Client: The target is the coenzyme F420 hydrogenase gamma subunit (FrhG) of Methanosarcina barkeri: TNKIKIGHVHMSGCTGCLVSLADNNLGLIKILDDYADLVYCLTLADVRHIPEMDVALVEGSVCLQDHESVEDIKETRKKSKIVVALGSCACYGNITRFSRGGQHNQPQHESYLPIGDLIDVDVYIPGCPPSPELIRNVAVMAYLLLEGNEEQKELAGKYLKPLMDLAKRGTSGCFCDLMYDVINQGLCMGCGTCAASCPVHAITLEFGKPQGERDLCIKCGSCYGACPRSFFNLDVIPEFENINEIIANALKEGESDD

The starting antibody Fv is: VH: QVQLVESGGGVVQPGRSLRLSCAASGFTFSTYGMHWVRQAPGKGLEWVAVISYDGSNKYHADSVKGRFTISRDNSKITLYLQMNSLRTEDTAVYYCAKRGYIYEPYFDYWGQGTLVTVSS VL: DIVMTQSPLSLTVTPGEPASISCRSSQSLLYSNGYNYLDWYLQKPGQSPQVLISLGSNRASGVPDRFSGSGSGTDFTLKISRVEAEDVGVYYCMQALETPRTFGPGTKVDIR

Here is the predicted structure of the unmutated complex.
Amino acid sequence: TNKIKIGHVHMSGCTGCLVSLADNNLGLIKILDDYADLVYCLTLADVRHIPEMDVALVEGSVCLQDHESVEDIKETRKKSKIVVALGSCACYGNITRFSRGGQHNQPQHESYLPIGDLIDVDVYIPGCPPSPELIRNVAVMAYLLLEGNEEQKELAGKYLKPLMDLAKRGTSGCFCDLMYDVINQGLCMGCGTCAASCPVHAITLEFGKPQGERDLCIKCGSCYGACPRSFFNLDVIPEFENINEIIANALKEGESDD
Amino acid sequence: QVQLVESGGGVVQPGRSLRLSCAASGFTFSTYGMHWVRQAPGKGLEWVAVISYDGSNKYHADSVKGRFTISRDNSKITLYLQMNSLRTEDTAVYYCAKRGYIYEPYFDYWGQGTLVTVSS
Amino acid sequence: DIVMTQSPLSLTVTPGEPASISCRSSQSLLYSNGYNYLDWYLQKPGQSPQVLISLGSNRASGVPDRFSGSGSGTDFTLKISRVEAEDVGVYYCMQALETPRTFGPGTKVDIR
């Protein structure tokens, strides 16, 4: 079986998304043993040049004043087949939109931008951090999309399509997205995570329901990525209730057909 | 029943100050952001400012930034607009406005307005 | 800032006849979540504005069904199927996509 080349590209992030990937424990070891070579990860290796990659997992937003980071993200797009925005910072900017600190909101295009504002992105994995399971599932589906048989490629495409569609739309992470995908769908359970994560105090709860002041929103995506009921956390796997079993069967089938 | 009642308007000379108040009732004031919108006589509407539910974050239109300050006192259930360095172009009826519940992003309730006239 | 324009600026309508008001924005008001962030207000003589239509096409509570909103992106229309005497006033469109919120110049609707 061919291995795919996977890399972790770190922009302006806290490394928490990489830690979440690592929380797959033995699953990560199996992926690295059997399915993927980790060809780039500055946190784990002293490699100074961005190599050719099949899948680039990009964590963090891009600081426009850091010319090296801007060049690195462009180089990453150039050298990668699939670029994945890993985590809410890469997808939407998240908390990095408060780069000047304090309680003052910042203009949406000041200093720190989501990577999709600079390069074409193929897949979003939102969350702060995304769950270990979601990252693992996307990695396995990317492998199947690149190296699987026709049935496995079709399965992988179906799984990834919502995440790819969102990347193509280029959403900015406004509270409006949470309203549309969670609150208006009746999925909200009143936990308050969105209000607690809002850096500009644009969101609060009234009688267990979120409400937001869009005029104060900096479109960072913190609320959406933190919500346990967001579309990505619920709808990514509506047809794959037993995703671990499906993945295991798909990988086993590829091995045993010999 | 939601009610918003503005007060504090009047006639002032350019360069002077006024403070507008908006008394609220009929909803949980402390959980809503609040807005000021103004309308010059015979003219259209202009958005002025917004304040977060707890007062911690504020945003002002460029036309008034640095001169006007939106504020609130949740214990008195009152919204304020401190207007300094008034100019003749600030002459308008000033409305306070409430955004709708989370599924209604528009201004669902407005006060009756209070007239501010800035003239020599 | 998003510039809002309206056409016509003034309209005189015979009672019972339809009326149509156009609103145009300098940039698309369609957000990626599928909503158009465009609202319509009516200000009757001597009164505060009142909302008629939200998000391009959703009638606000208590608004008669003779009012309808349509359009997407940069071009929006408010239609009144049969104008009544109580519909007299100035109609404003407002964008809520970006701060500052901005209003159109208004369309004055009179009877006769």

Consultant: Binding has not been measured, so every structure and outcome here is a computed prediction.

Client: With each chain numbered sequentially, H: and L: marking heavy and light, and target residues unprefixed, what does H:I102S + H:Y103W + H:Y106W do?

Consultant: It is predicted to improve binding and becomes the parent, the design that further mutations build on. In CDR-H3, H:Ile102 rests against Gln211, whereas serine forms a backbone-to-backbone hydrogen bond with Gly212. H:Tyr103 touches Met179, Ile183 and Asn184; tryptophan covers Phe175 and Met179, a hydrophobic helical patch that plausibly suits its broader ring. H:106 has no stable contact either way. The three mutations share the credit.

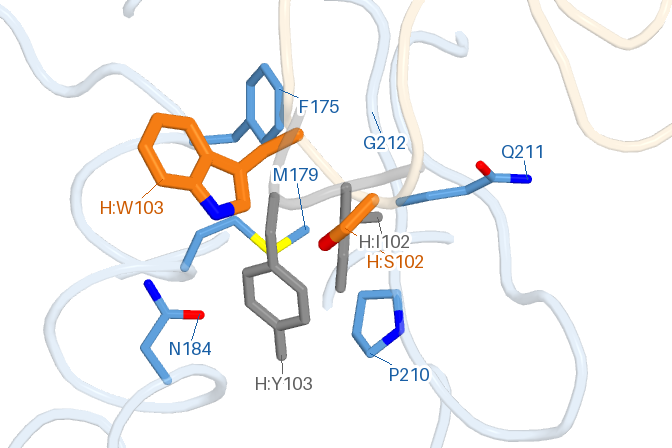
H:Y103W and H:I102S near Phe175, Met179 and Gly212, with old side chains gray, new ones orange and target residues blue. Throughout, dashed lines are the polar contacts of just the one model drawn; some don't hold up in repeat predictions, and the text doesn't count them.

Client: What about H:S30R + H:W103Y + L:A96N?

Consultant: That scores below the parent and is dropped. Tyrosine at H:103 gains a hydrogen bond to Asn184 but loses Phe175, a possible cause. Neither residue at H:30 engages the target, and L:Asn96 keeps alanine's backbone bond to Arg214. Elsewhere, H:Thr31 and H:Arg99 lose bonds to Gln211.

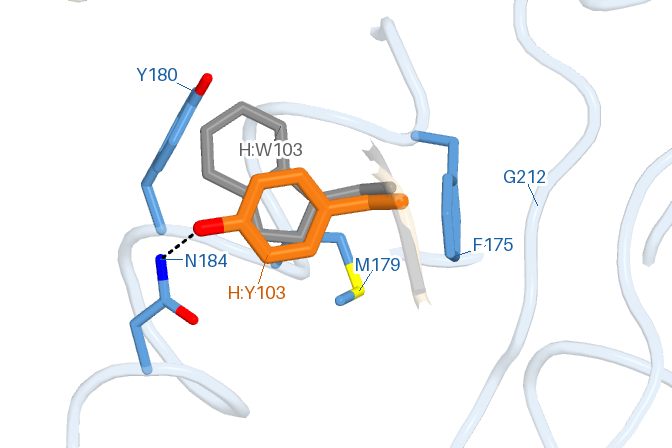
H:W103Y beside the target's Phe175, Met179 and Asn184.

Client: And H:Y59L, in CDR-H2?

Consultant: Predicted binding is about unchanged, so the parent stays. Leucine settles against Leu216, which tyrosine only grazes, but H:Asn57 loses its packing against Val200, perhaps offsetting that.

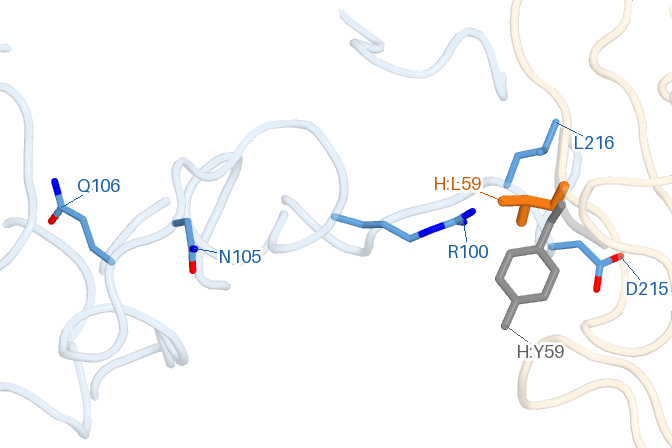
H:Y59L near the target's Asp215 and Leu216.

Client: How does H:S102T fare?

Consultant: It scores level with the parent and is not kept. Threonine retains the Gly212 bond and adds one from its backbone to Gln211, while H:Thr31 loses its bonds to that glutamine. Contacts seem merely redistributed.

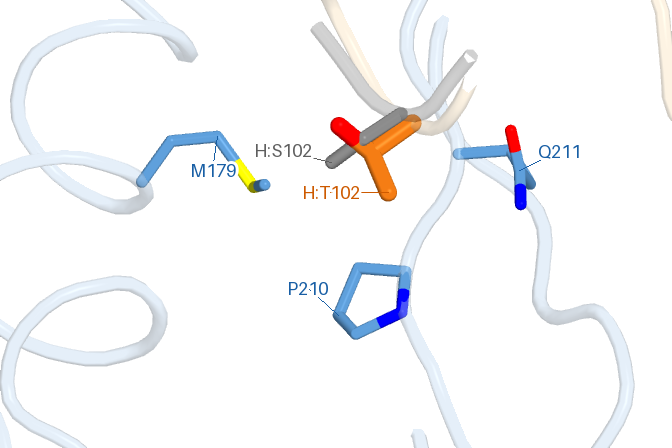
H:S102T beside the target's Pro210 and Gln211.

Client: What if the round is H:S102T + H:W103Y?

Consultant: The pair is expected to reduce affinity and is discarded. Threonine bonds as it does alone, while tyrosine keeps Met179 but loses Phe175. Since H:S102T by itself is neutral, this points to H:W103Y, probably through poorer coverage of the hydrophobic patch.

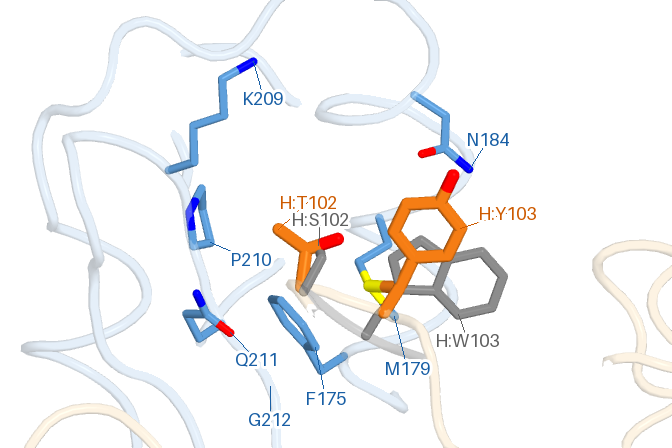
H:W103Y and H:S102T with the target's Phe175, Met179, Gln211 and Gly212.

Client: What comes of H:S56H + L:N33H?

Consultant: It scores slightly above the parent and replaces it. In CDR-L1, L:Asn33 only brushes the target, whereas histidine lies against Arg169 and Tyr180 and hydrogen-bonds to Asp181. A polar ring may suit this mix of charged and aromatic residues. In CDR-H2, H:His56 touches and bonds to His201 just as serine does, so the light-chain mutation is the likelier contributor, though it is not isolated.

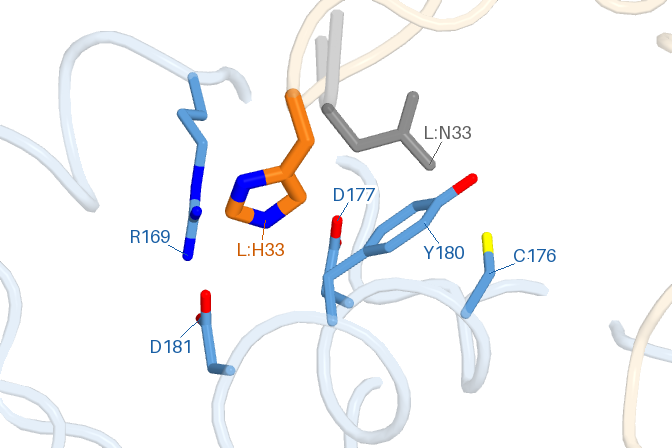
L:N33H among the target's Arg169, Tyr180 and Asp181.

Client: And H:S102T on this parent?

Consultant: Again, expected affinity hardly moves, and serine stays. Threonine adds packing and a backbone bond to Gln211, but H:Asn57 and L:Tyr31 lose packing elsewhere. The retained Gly212 bond uses only backbone atoms, which may explain the tolerance.

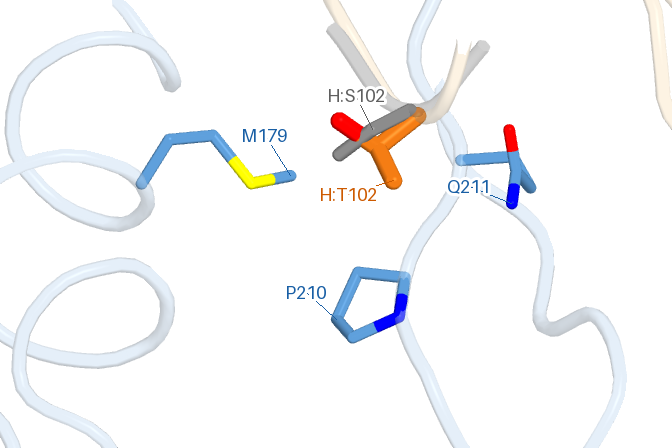
H:S102T near the target's Met179, Pro210 and Gln211.

Client: How about H:V50I + H:H56Y + H:S102Y + L:Y35N?

Consultant: The set scores about the same and is not adopted. H:Ile50 adds Asp215 to valine's Leu216 contact, and H:Tyr102 reaches Lys209 while preserving the Gly212 bond. However, H:Tyr56 loses the hydrogen bond to His201, and L:Asn35 gives up tyrosine's contact with Tyr180. Gains and losses may cancel.

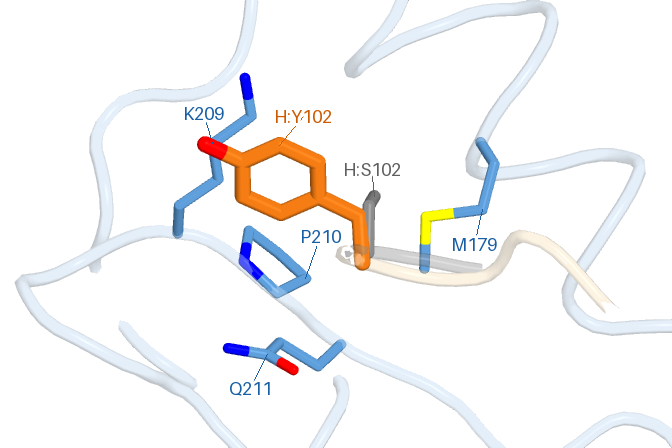
H:S102Y beside the target's Lys209, Pro210 and Gln211.

Client: What does H:M34H + H:H56S + L:H33I do?

Consultant: It is predicted to impair binding, so the parent stands. L:Ile33 still meets Arg169 and Tyr180 and adds Cys176, but cannot make histidine's bond to Asp181. A nonpolar side chain may fit poorly beside acidic residues. H:Ser56 keeps the His201 bond. H:34 has no steady target contact, although replacing its methionine could disturb the antibody itself, so the cause is uncertain.

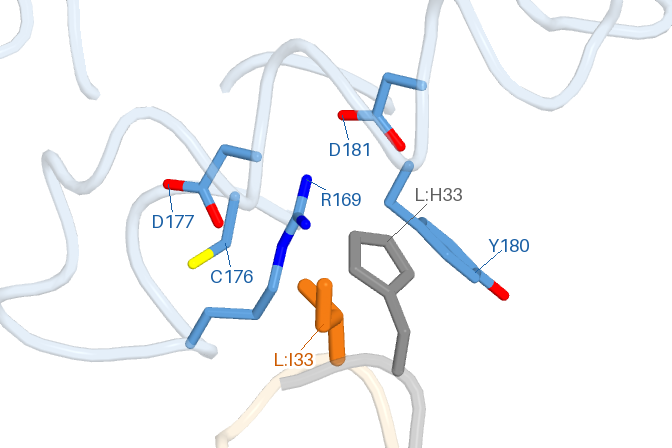
L:H33I among the target's Arg169, Cys176, Tyr180 and Asp181.

Client: And H:H56Y + H:S102T + L:S32R?

Consultant: No real change in affinity is expected, and none is kept. L:Ser32 hydrogen-bonds to Asp177; arginine makes a salt bridge there and bonds to the backbones of Arg169 and Ser172. H:Thr102 holds Gly212 as before. Against that, H:Tyr56 loses the His201 bond and L:Ala96 its bond to Arg214, possibly masking a benefit.

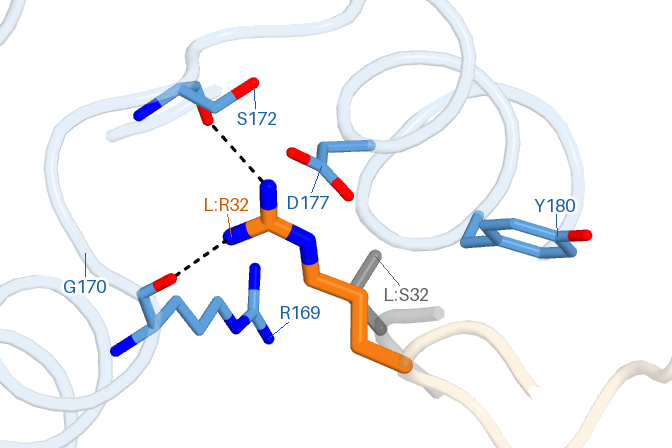
L:S32R near the target's Arg169, Ser172 and Asp177.

Client: Where does H:H56Y + H:H60Y + H:W103Y land?

Consultant: It scores alongside the parent, which remains. H:Tyr56 again touches His201 without histidine's hydrogen bond, and framework position H:60 makes no lasting contact. H:Tyr103 loses Tyr180 and bonds to Asn184, but this time keeps Phe175 as well as Met179. That suggests covering the patch matters more than having tryptophan specifically.

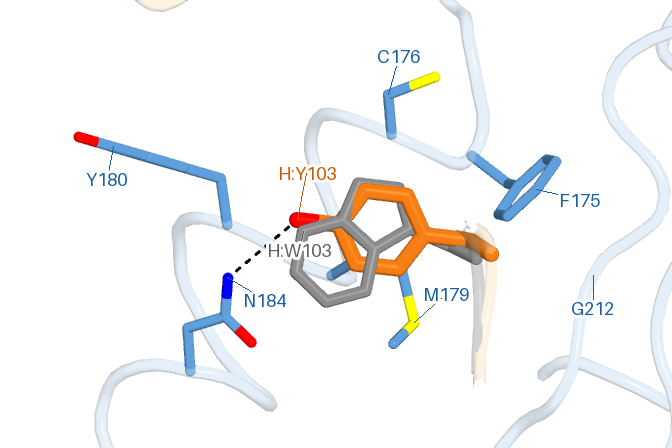
H:W103Y with the target's Phe175, Met179, Tyr180 and Asn184.

Client: What about H:H56S + L:S32R + L:L55Y?

Consultant: This round is expected to enhance affinity slightly and gives the new parent. L:Arg32 again replaces serine's hydrogen bond to Asp177 with a salt bridge, also reaching Arg169 and the Ser172 backbone, although L:His33 loses its Asp181 bond. H:Ser56 preserves the His201 bond that tyrosine loses, perhaps letting a benefit from arginine show. In CDR-L2, neither residue at L:55 holds a target contact, but an indirect effect remains possible.

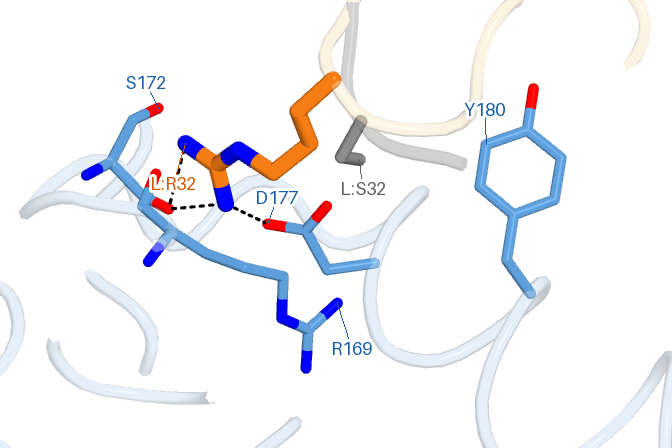
L:S32R beside the target's Arg169, Ser172, Asp177 and Tyr180.

Client: And L:T99R, in CDR-L3?

Consultant: Modelled binding is essentially unaltered, so threonine stays. Arginine reaches Gln103 and keeps the bond to Asp215's backbone, but surrenders threonine's bond to that side chain, apparently an even trade.

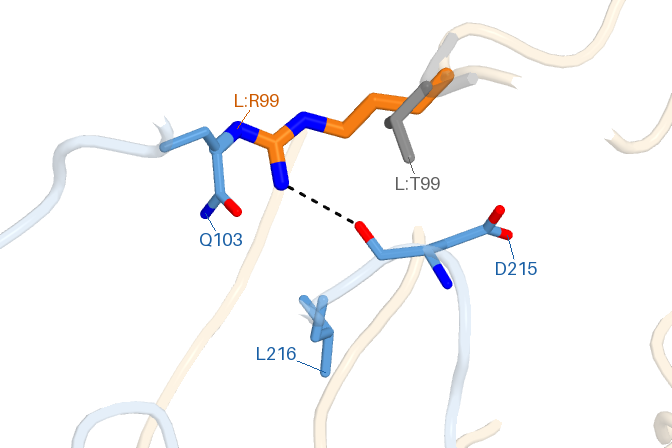
L:T99R near the target's Gln103 and Asp215.

Client: How does H:W103L + L:R32W compare?

Consultant: It scores about even and is not carried forward. H:Leu103 leaves Ile183 and Asn184 and touches Gln211, yet still covers Phe175 and Met179. L:Trp32 swaps the Asp177 salt bridge for a hydrogen bond and packing, staying against Arg169. Both keep their main partners, which may be why little changes.

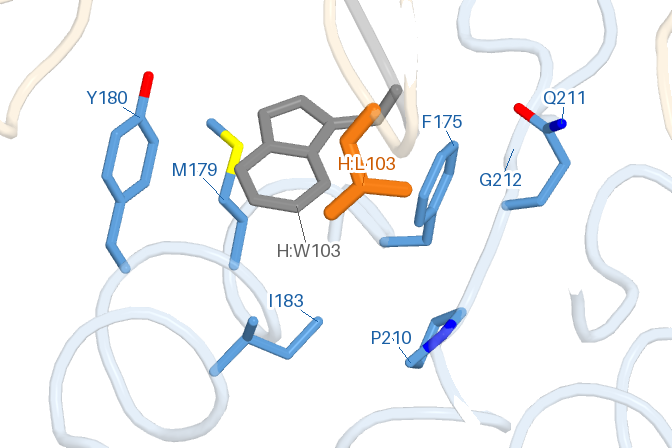
H:W103L beside the target's Phe175, Met179 and Gln211.

Client: Which design is best overall?

Consultant: The one carrying H:I102S + H:Y103W + H:Y106W + L:S32R + L:N33H + L:L55Y. It scores far above the start, with moderate confidence in its predicted interface: VH: QVQLVESGGGVVQPGRSLRLSCAASGFTFSTYGMHWVRQAPGKGLEWVAVISYDGSNKYHADSVKGRFTISRDNSKITLYLQMNSLRTEDTAVYYCAKRGYSWEPWFDYWGQGTLVTVSS VL: DIVMTQSPLSLTVTPGEPASISCRSSQSLLYRHGYNYLDWYLQKPGQSPQVLISYGSNRASGVPDRFSGSGSGTDFTLKISRVEAEDVGVYYCMQALETPRTFGPGTKVDIR

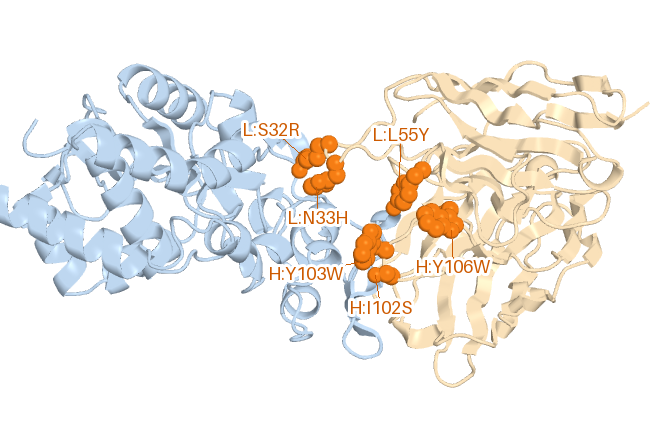
The final complex, with the target pale blue, the binder pale orange and side chains differing from the start as orange spheres.

Client: So what does this target want from a binder?

Consultant: The predictions favor a hydrophobic side chain at H:103 spanning Phe175 and Met179. Tryptophan does this consistently, leucine can, and tyrosine does only sometimes. H:102 pairs with Gly212 through its backbone, for which serine suffices. In CDR-L1, they favor hydrogen-bonding side chains near Asp177 and Asp181, such as L:Arg32 and L:His33, with packing against Arg169 and Tyr180. At H:56, serine or histidine preserves the His201 bond.

The modelled interface also rests on salt bridges from H:Arg99 to Glu213 and L:Arg101 to Asp215, although no round varies them. The predictions argue against uncovering Phe175 and, more tentatively, against a nonpolar L:33. Extra contacts alone often bring nothing, and since every gain comes from combined mutations, these individual preferences remain inferences.